Nanobody design against a bacterial DUF1858 domain-containing protein

The target, a bacterial DUF1858 domain-containing protein: MKLPITGDTLIEDVVRAYPKSVSVFLEFGIRAIVCGDVIWGTIKDEAERVGADLEKLLEALNKLTEERQIPTI

The starting nanobody, numbered sequentially along its chain: QVKLEESGGGLVQAGGSLRLSCAASERTDSIINSAWFRQAPGAEREFVAVIGWEYGATYYADSVKGRFTISRDNAKVTVYLQMNNLKREDTAVYFCAVTSDLQIQRDERAFDYWGQGTQVTVSS

Co-folded model of the target and the binder:
């Protein structure tokens, strides 16, 4: 998955790469996982559908890519 | 139990501004999303705005979008509602509420704790 995360990025790619993104999406009103499956579509399309602020959503998602992902040290 | 105290209400002329505050007694797991609702005389309580504490997501009712801004201060455990360009239709008792639901909510039934309300009156 290419960085940065943009409105054209697929939700499934973000969720698979950054599982914490599910809680970000939820706070922005997007249920990224439905019935055990990641929903189809781009971040932009889902943000528009639910009326979410795309710029704030992308800011929050891209902060996940900047966090250190060291499992246990 | 979290306790919510609203403040900042009052009488203001149409076109004016007010800022409401909702201070929580403590930061707890019960405060994931905070919202403002309002109830005009003879009407049902309606959603105004909501904010998520973790990531700062916001939603506004169409009637207030562009005029009202919800914000939060994590250190003070306080939510604000900046109300600009007030109209007579904005006259109501304003309530703050919090929920532990991770998904942002606009339905009053999703909110666990409520403040007592603060009166906002917009004169012509």
């Amino acid at each position: 998955m290419k960085l940065p995360i943009t409105g054209d990025t697929l939700i499934e790619d973000v969720v698979r790469a950054y599982p914490k993104s599910v809680s970000v999406f939820l706070e922005f009103g997007i249920r990224a996982i439905v019935c055990g499956d990641v929903i189809w579509g781009t971040i932009k399309d889902e943000a528009e559908r639910v009326g979410a602020d795309l710029e704030k959503l992308l800011e929050a998602l891209n902060k996940l890519t900047e966090e250190r992902q060291i499992p246990t040290i | 139990q979290v306790k919510l105290e609203e403040s900042g209400g009052g009488l203001v002329q149409a076109g004016g501004s007010l800022r409401l505050s909702c201070a929580a007694s403590e930061r707890t797991d019960s405060i994931i999303n905070s919202a403002w609702f309002r109830q005009a005389p003879g009407a049902e309580r309606e959603f105004v705005a909501v904010i998520g504490w973790e990531y700062g997501a916001t939603y506004y009712a169409d009637s207030v979008k562009g005029r009202f801004t919800i914000s939060r201060d994590n250190a003070k455990v306080t939510v604000y509602l900046q109300m600009n360009n007030l109209k007579r239709e904005d006259t109501a008792v304003y309530f703050c509420a919090v929920t532990s639901d991770l998904q942002i909510q606009r339905d009053e039934r999703a909110f666990d704790y409520w403040g007592q309300g603060t009166q906002v009156t917009v004169s012509s």

Nothing was measured in a laboratory: every structure and every outcome below came from computational prediction.

Round 1. T58Y and Y59F, both in the nanobody's CDR2, gave a better predicted binder than the starting design. Thr58 had made no consistent contact, whereas Tyr58 hydrogen-bonded to the target's Asp53 and lay against Asp53 and Lys56. Phe59 kept the old tyrosine's contacts with the target's Phe28, Gly51 and Ala52, but gave up a hydrogen bond to the Phe28 backbone. The longer reach at 58 was a plausible source of the gain, although the changes were not tested separately. This variant became the template, the best design so far and the basis for the next round.

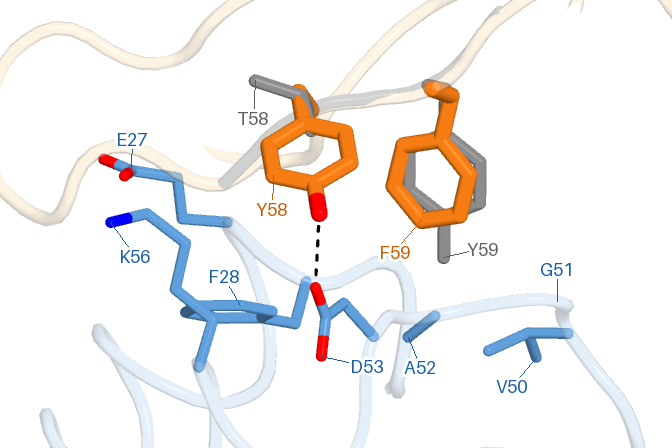
T58Y and Y59F, with old side chains in gray, new ones in orange and target residues, including Phe28, Asp53 and Lys56, in blue. The close-ups each come from a single predicted structure, whose polar contacts are dashed; the text follows the consensus of the predictions, so the two can differ.

Round 2. Q103Y, in CDR3, also made a better predicted binder. Gln103 had rested against the target's Leu26 and Arg31, and Tyr103 kept those contacts while adding Gly29. Glycine has no side chain and leaves backbone exposed, which a flat ring can cover, so the broader contact probably explained the improvement. Tyr103 joined the template.

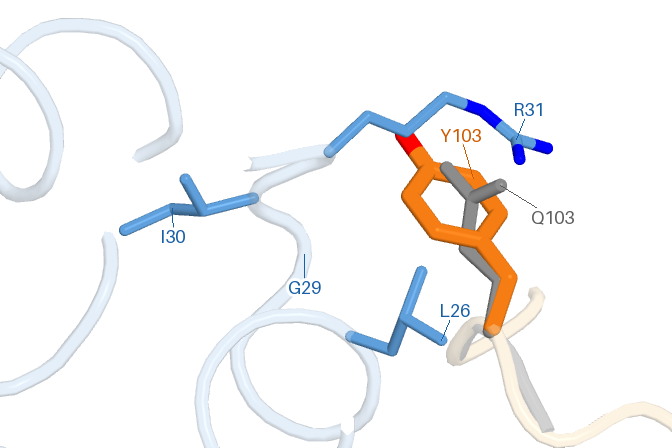
Q103Y beside the target's Leu26, Gly29 and Arg31.

Round 3. F59G with L102P produced a far poorer predicted binder. The variant could not be placed reliably on the target, so its contacts were unknown. In the template, Phe59 covered the target's Phe28, Gly51 and Ala52, while Leu102 in CDR3 only grazed Leu26 and Glu27. Removing the ring looked the more costly change, but this pairing could not establish that. Neither change was kept.

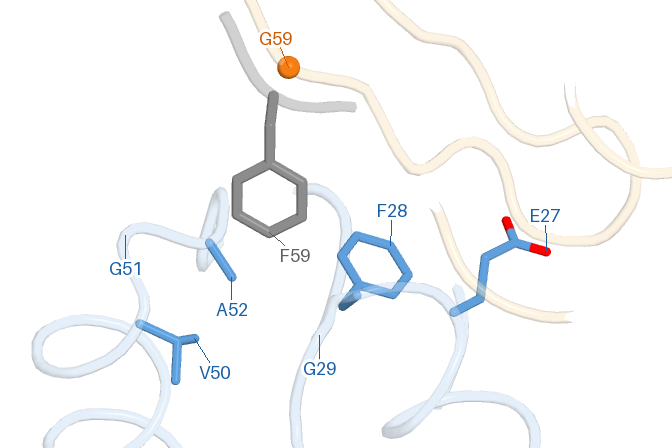
F59G near the target's Phe28, Gly51 and Ala52.

Round 4. Y55D, in CDR2, left a far poorer predicted binder, with no trustworthy binding position. Tyr55 had hydrogen-bonded to the target's Ser23 and lain against Val24, Glu27 and Ala60, while its backbone bonded to Glu27. Aspartate is too short to cover the same helical surface, and it would bring a negative charge close to Glu27. Either effect could have caused the loss, and the template kept Tyr55.

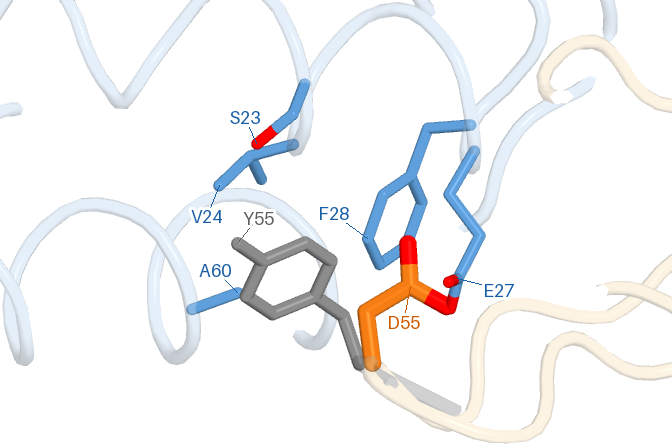
Y55D laid onto the template's pose, near the target's Ser23, Val24, Glu27 and Ala60.

Round 5. The pair Y55H and I104L was a far poorer predicted binder, and its placement was uncertain. Histidine retains a ring but is smaller and more polar than tyrosine, so it may not have spanned the target's Ser23 and Val24. In CDR3, Ile104 had touched the target's Glu27 and formed a backbone-to-backbone hydrogen bond with Leu26. Leucine could in principle keep that bond, though it branches differently. The two effects could not be separated, and both changes were dropped.

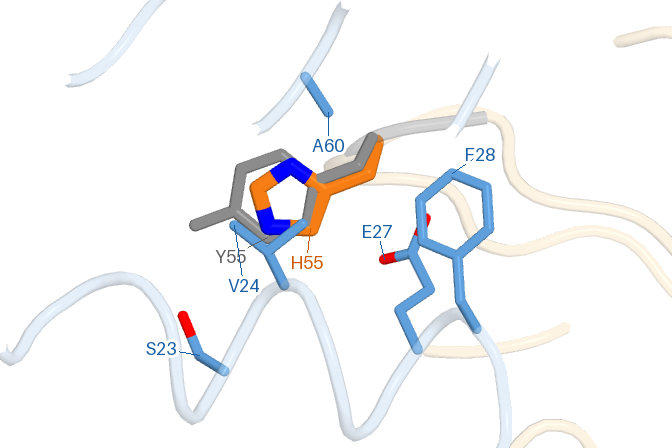
Y55H laid onto the template's pose, near the target's Ser23, Val24 and Glu27.

Round 6. Combining W53N and I104Y gave a far poorer predicted binder, for which no dependable complex emerged. The nanobody's Trp53 had only brushed the target's Glu27, but a large residue can support its own loop without contributing much direct contact. Tyrosine at 104 might also have crowded the close approach to the target's Leu26 and Glu27. Both explanations remained conjecture, and the template stood.

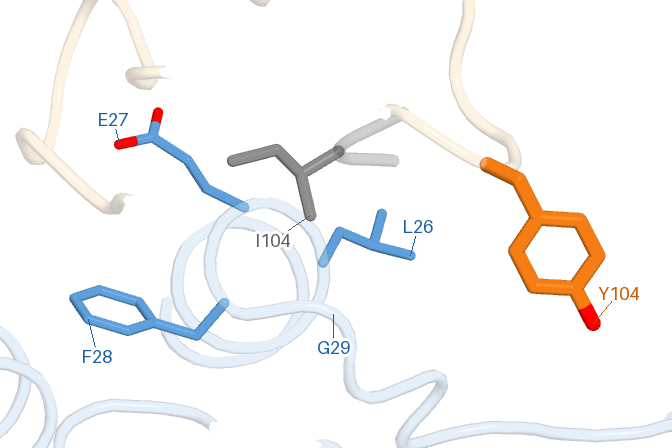
I104Y laid onto the template's pose, beside the target's Leu26 and Glu27.

Round 7. With Y58L and F59L, the nanobody was a far poorer predicted binder and lacked a convincing pose. Leucine at 58 could not supply tyrosine's hydrogen bond to the target's Asp53. Leucine at 59 remained hydrophobic but offered no flat face to the target's Phe28, Gly51 and Ala52. Hydrophobicity alone was apparently insufficient for this pair of positions, and both rings were retained.

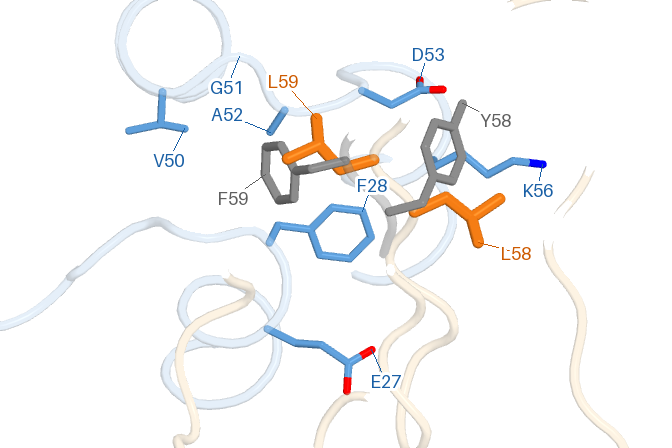
Y58L and F59L near the target's Phe28, Ala52, Asp53 and Lys56.

Round 8. L102P and I104P together yielded a better predicted binder. Pro102 settled against the target's Leu26, which Leu102 had only skimmed. Pro104 kept the contact with Glu27 and added Gly29, but lost the backbone hydrogen bond to Leu26, as expected for a residue without an amide hydrogen. The nanobody's Arg106 also lost its hydrogen bond to the backbone of the target's Val50. Proline restricts backbone motion, so a stiffer, closer-fitting CDR3 may have outweighed these losses. Both prolines entered the template.

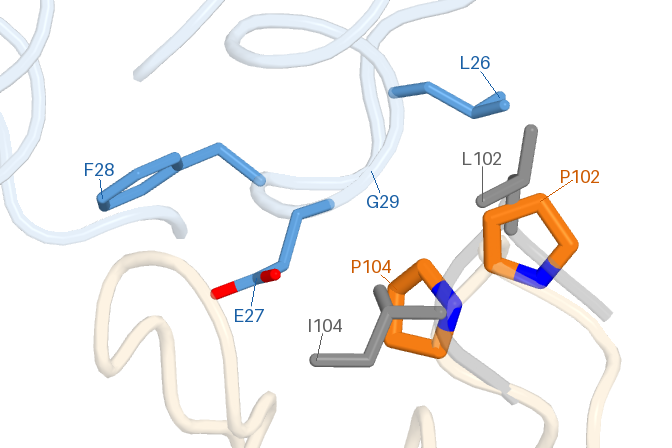
L102P and I104P beside the target's Leu26, Glu27 and Gly29.

Round 9. Y55P with A57G resulted in a far poorer predicted binder that could not be positioned with confidence. In the template, the backbones of both residues hydrogen-bonded to the target's Glu27, and Ala57 also touched Glu27 and Phe28. Proline would remove the aromatic ring and the backbone donor at 55, while glycine would remove a methyl group and loosen the loop. Any of these could have disturbed the hold of CDR2 on Glu27. The variant was discarded.

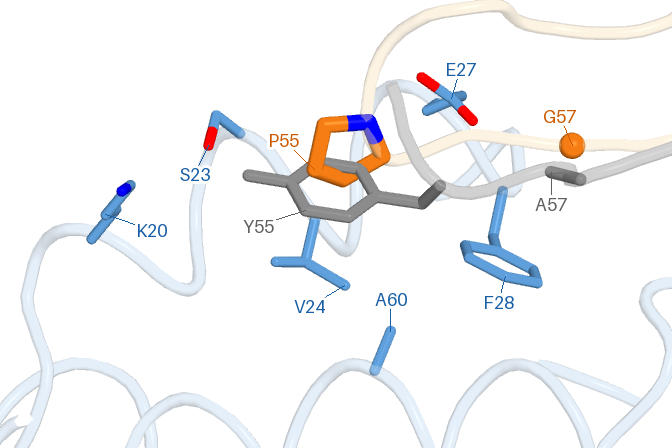
Y55P and A57G laid onto the template's pose, near the target's Ser23, Val24, Glu27 and Phe28.

Round 10. Y58E was about as good a predicted binder as the template. Glu58 replaced tyrosine's hydrogen bond to the target's Asp53, and its contacts with Asp53 and Lys56, with a salt bridge to Lys56. The exchange appeared roughly even, suggesting that this position could use either a ring or a suitable charge, provided it reached the target. With nothing gained, Tyr58 stayed.

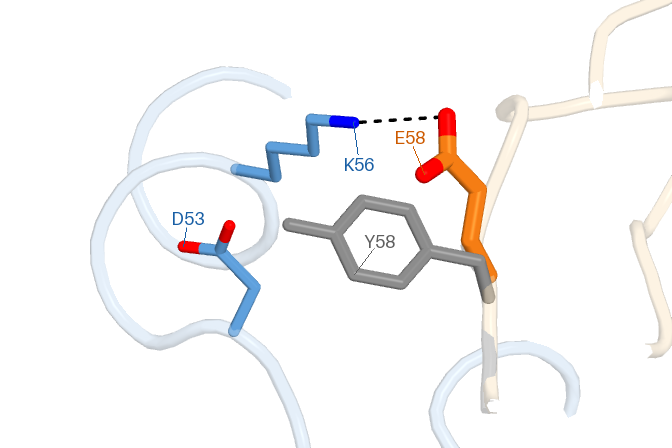
Y58E beside the target's Asp53 and Lys56.

Round 11. F59G on its own made a far poorer predicted binder, with no reliable pose. This isolated a change that had been paired with L102P in round 3, and showed that it was damaging enough by itself. Glycine presumably left the target's Phe28, Gly51 and Ala52 uncovered, and may also have made CDR2 more mobile. Phe59 remained in the template.

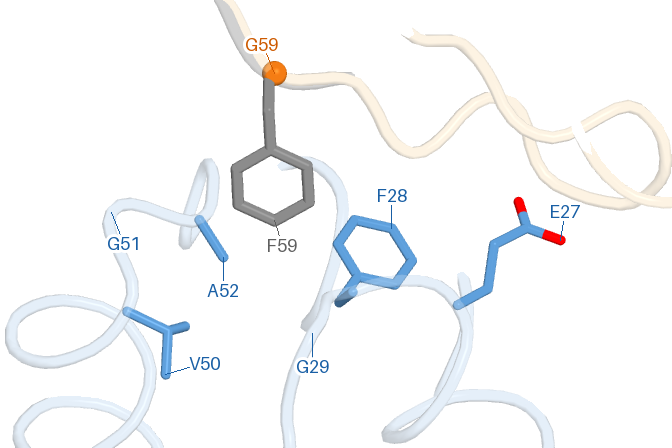
F59G laid onto the template's pose, near the target's Phe28, Gly51 and Ala52.

Round 12. Y55Q and Y103D gave a far poorer predicted binder whose binding position was unresolved. Glutamine can form hydrogen bonds but lacks the broad face that Tyr55 presented to the target's Val24 and Glu27. Aspartate at 103 might have been attracted to the target's Arg31, but it offered little to cover Leu26 and Gly29. With both rings removed at once, neither loss could be weighed separately. Neither change was adopted.

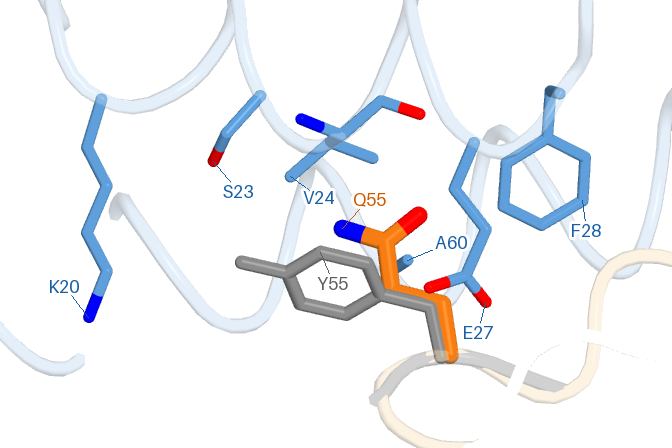
Y55Q laid onto the template's pose, near the target's Ser23, Val24 and Glu27.

Round 13. Y58T and P102L, each restoring a starting residue, made a poorer predicted binder. Thr58 again had no lasting contact, so the interactions with the target's Asp53 and Lys56 disappeared. Leu102 still lay against the target's Leu26, as proline had, while the nanobody's Tyr55 lost its hydrogen bond to Ser23. The result fitted a benefit from reach at 58, from rigidity at 102, or from both. The template was unchanged.

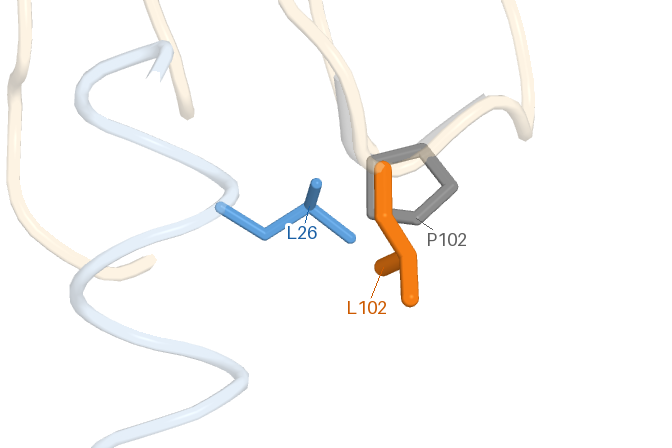
P102L beside the target's Leu26.

Round 14. A far poorer predicted binder came from Y55V with Y103I, and no credible pose was found. Both replacements are hydrophobic but branch close to the backbone and reach less far than tyrosine. Val55 could not hydrogen-bond through its side chain to the target's Ser23, and Ile103 probably could not span Leu26, Gly29 and Arg31. Their separate costs were unknown, and both tyrosines stayed.

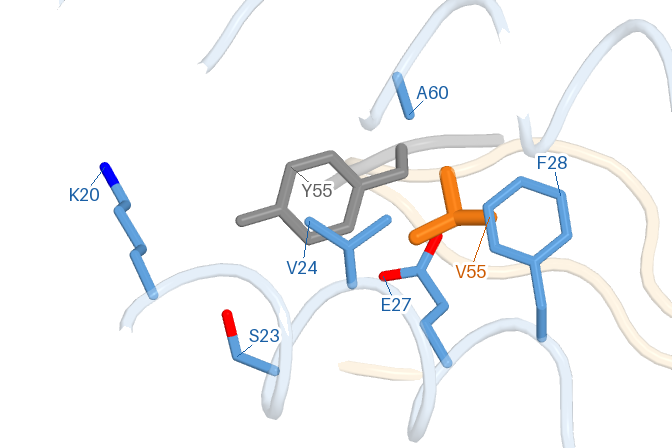
Y55V laid onto the template's pose, near the target's Ser23, Val24 and Glu27.

Round 15. I32K in CDR1 and E54L in CDR2 produced a better predicted binder. Ile32 had made no regular contact, and Lys32 only lightly touched the target's Glu27. Leu54 kept the backbone hydrogen bond that Glu54 had made to Glu27, while the nanobody's Tyr55 gained contact with Ser23 and lost it with Ala60. These small shifts did not clearly explain the gain. One possibility was electrostatic, since removing an acid and adding a base both suit the neighborhood of Glu27. The two changes were carried into the template.

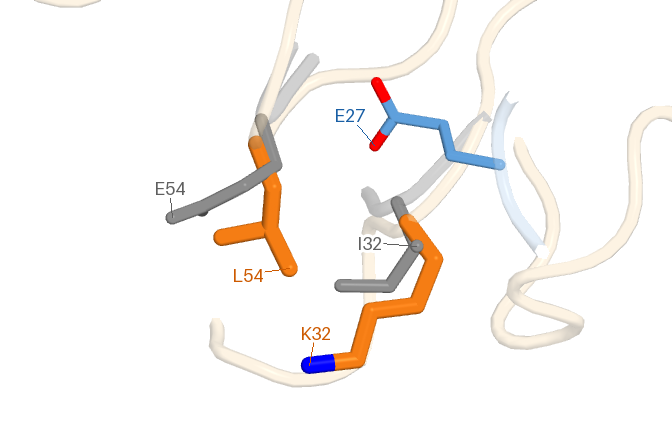
I32K and E54L near the target's Glu27.

Round 16. W53V with Y103R was a poorer predicted binder. The nanobody's Val53, like the tryptophan before it, made only glancing contact with the target's Glu27. Arg103 still touched the target's Leu26 but lost Gly29 and Arg31. Reduced coverage and repulsion between the arginines were plausible causes, although a cost from losing Trp53 could not be excluded. Both changes were set aside.

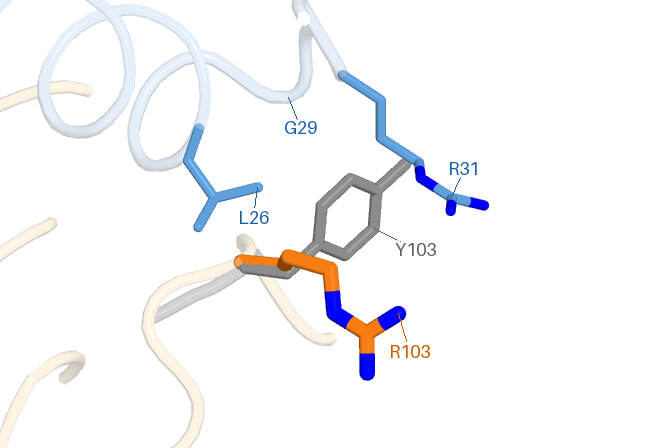
Y103R near the target's Leu26, Gly29 and Arg31.

The best design overall was the template from round 15, carrying I32K, E54L, T58Y, Y59F, L102P, Q103Y and I104P. It was a far better predicted binder than the starting nanobody, and its interface was modelled with confidence.

The final sequence: QVKLEESGGGLVQAGGSLRLSCAASERTDSIKNSAWFRQAPGAEREFVAVIGWLYGAYFYADSVKGRFTISRDNAKVTVYLQMNNLKREDTAVYFCAVTSDPYPQRDERAFDYWGQGTQVTVSS

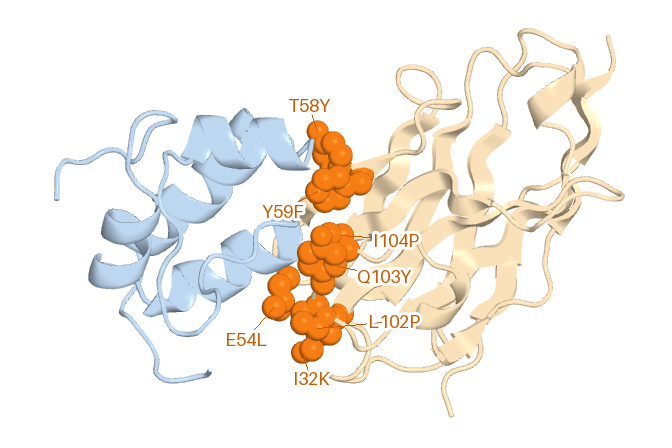
The whole final complex, with the target in pale blue, the nanobody in pale orange and side chains that differ from the start as orange spheres.

The predictions favored a binder whose CDR2 backbone, from position 54 to 57, hydrogen-bonded to the target's Glu27, with aromatic side chains on either side. Position 55 was best served by tyrosine against the target's Ser23 and Val24, and position 59 by a ring over Phe28, Gly51 and Ala52, where no hydroxyl was required. Position 58 suited a long side chain with a polar end, either tyrosine reaching Asp53 and Lys56 or glutamate pairing with Lys56. In CDR3, the favored arrangement was Tyr103 across the target's Leu26, Gly29 and Arg31, flanked by prolines at 102 and 104. Lys32 and Leu54 were favored as a pair near Glu27.

The clearest things to avoid, according to the predictions, were aspartate at 55 and glycine at 59, each highly damaging alone. Every other variant that replaced Tyr55, Phe59, Tyr103 or Trp53 was also a poorer predicted binder, though those changes were only tested in combination.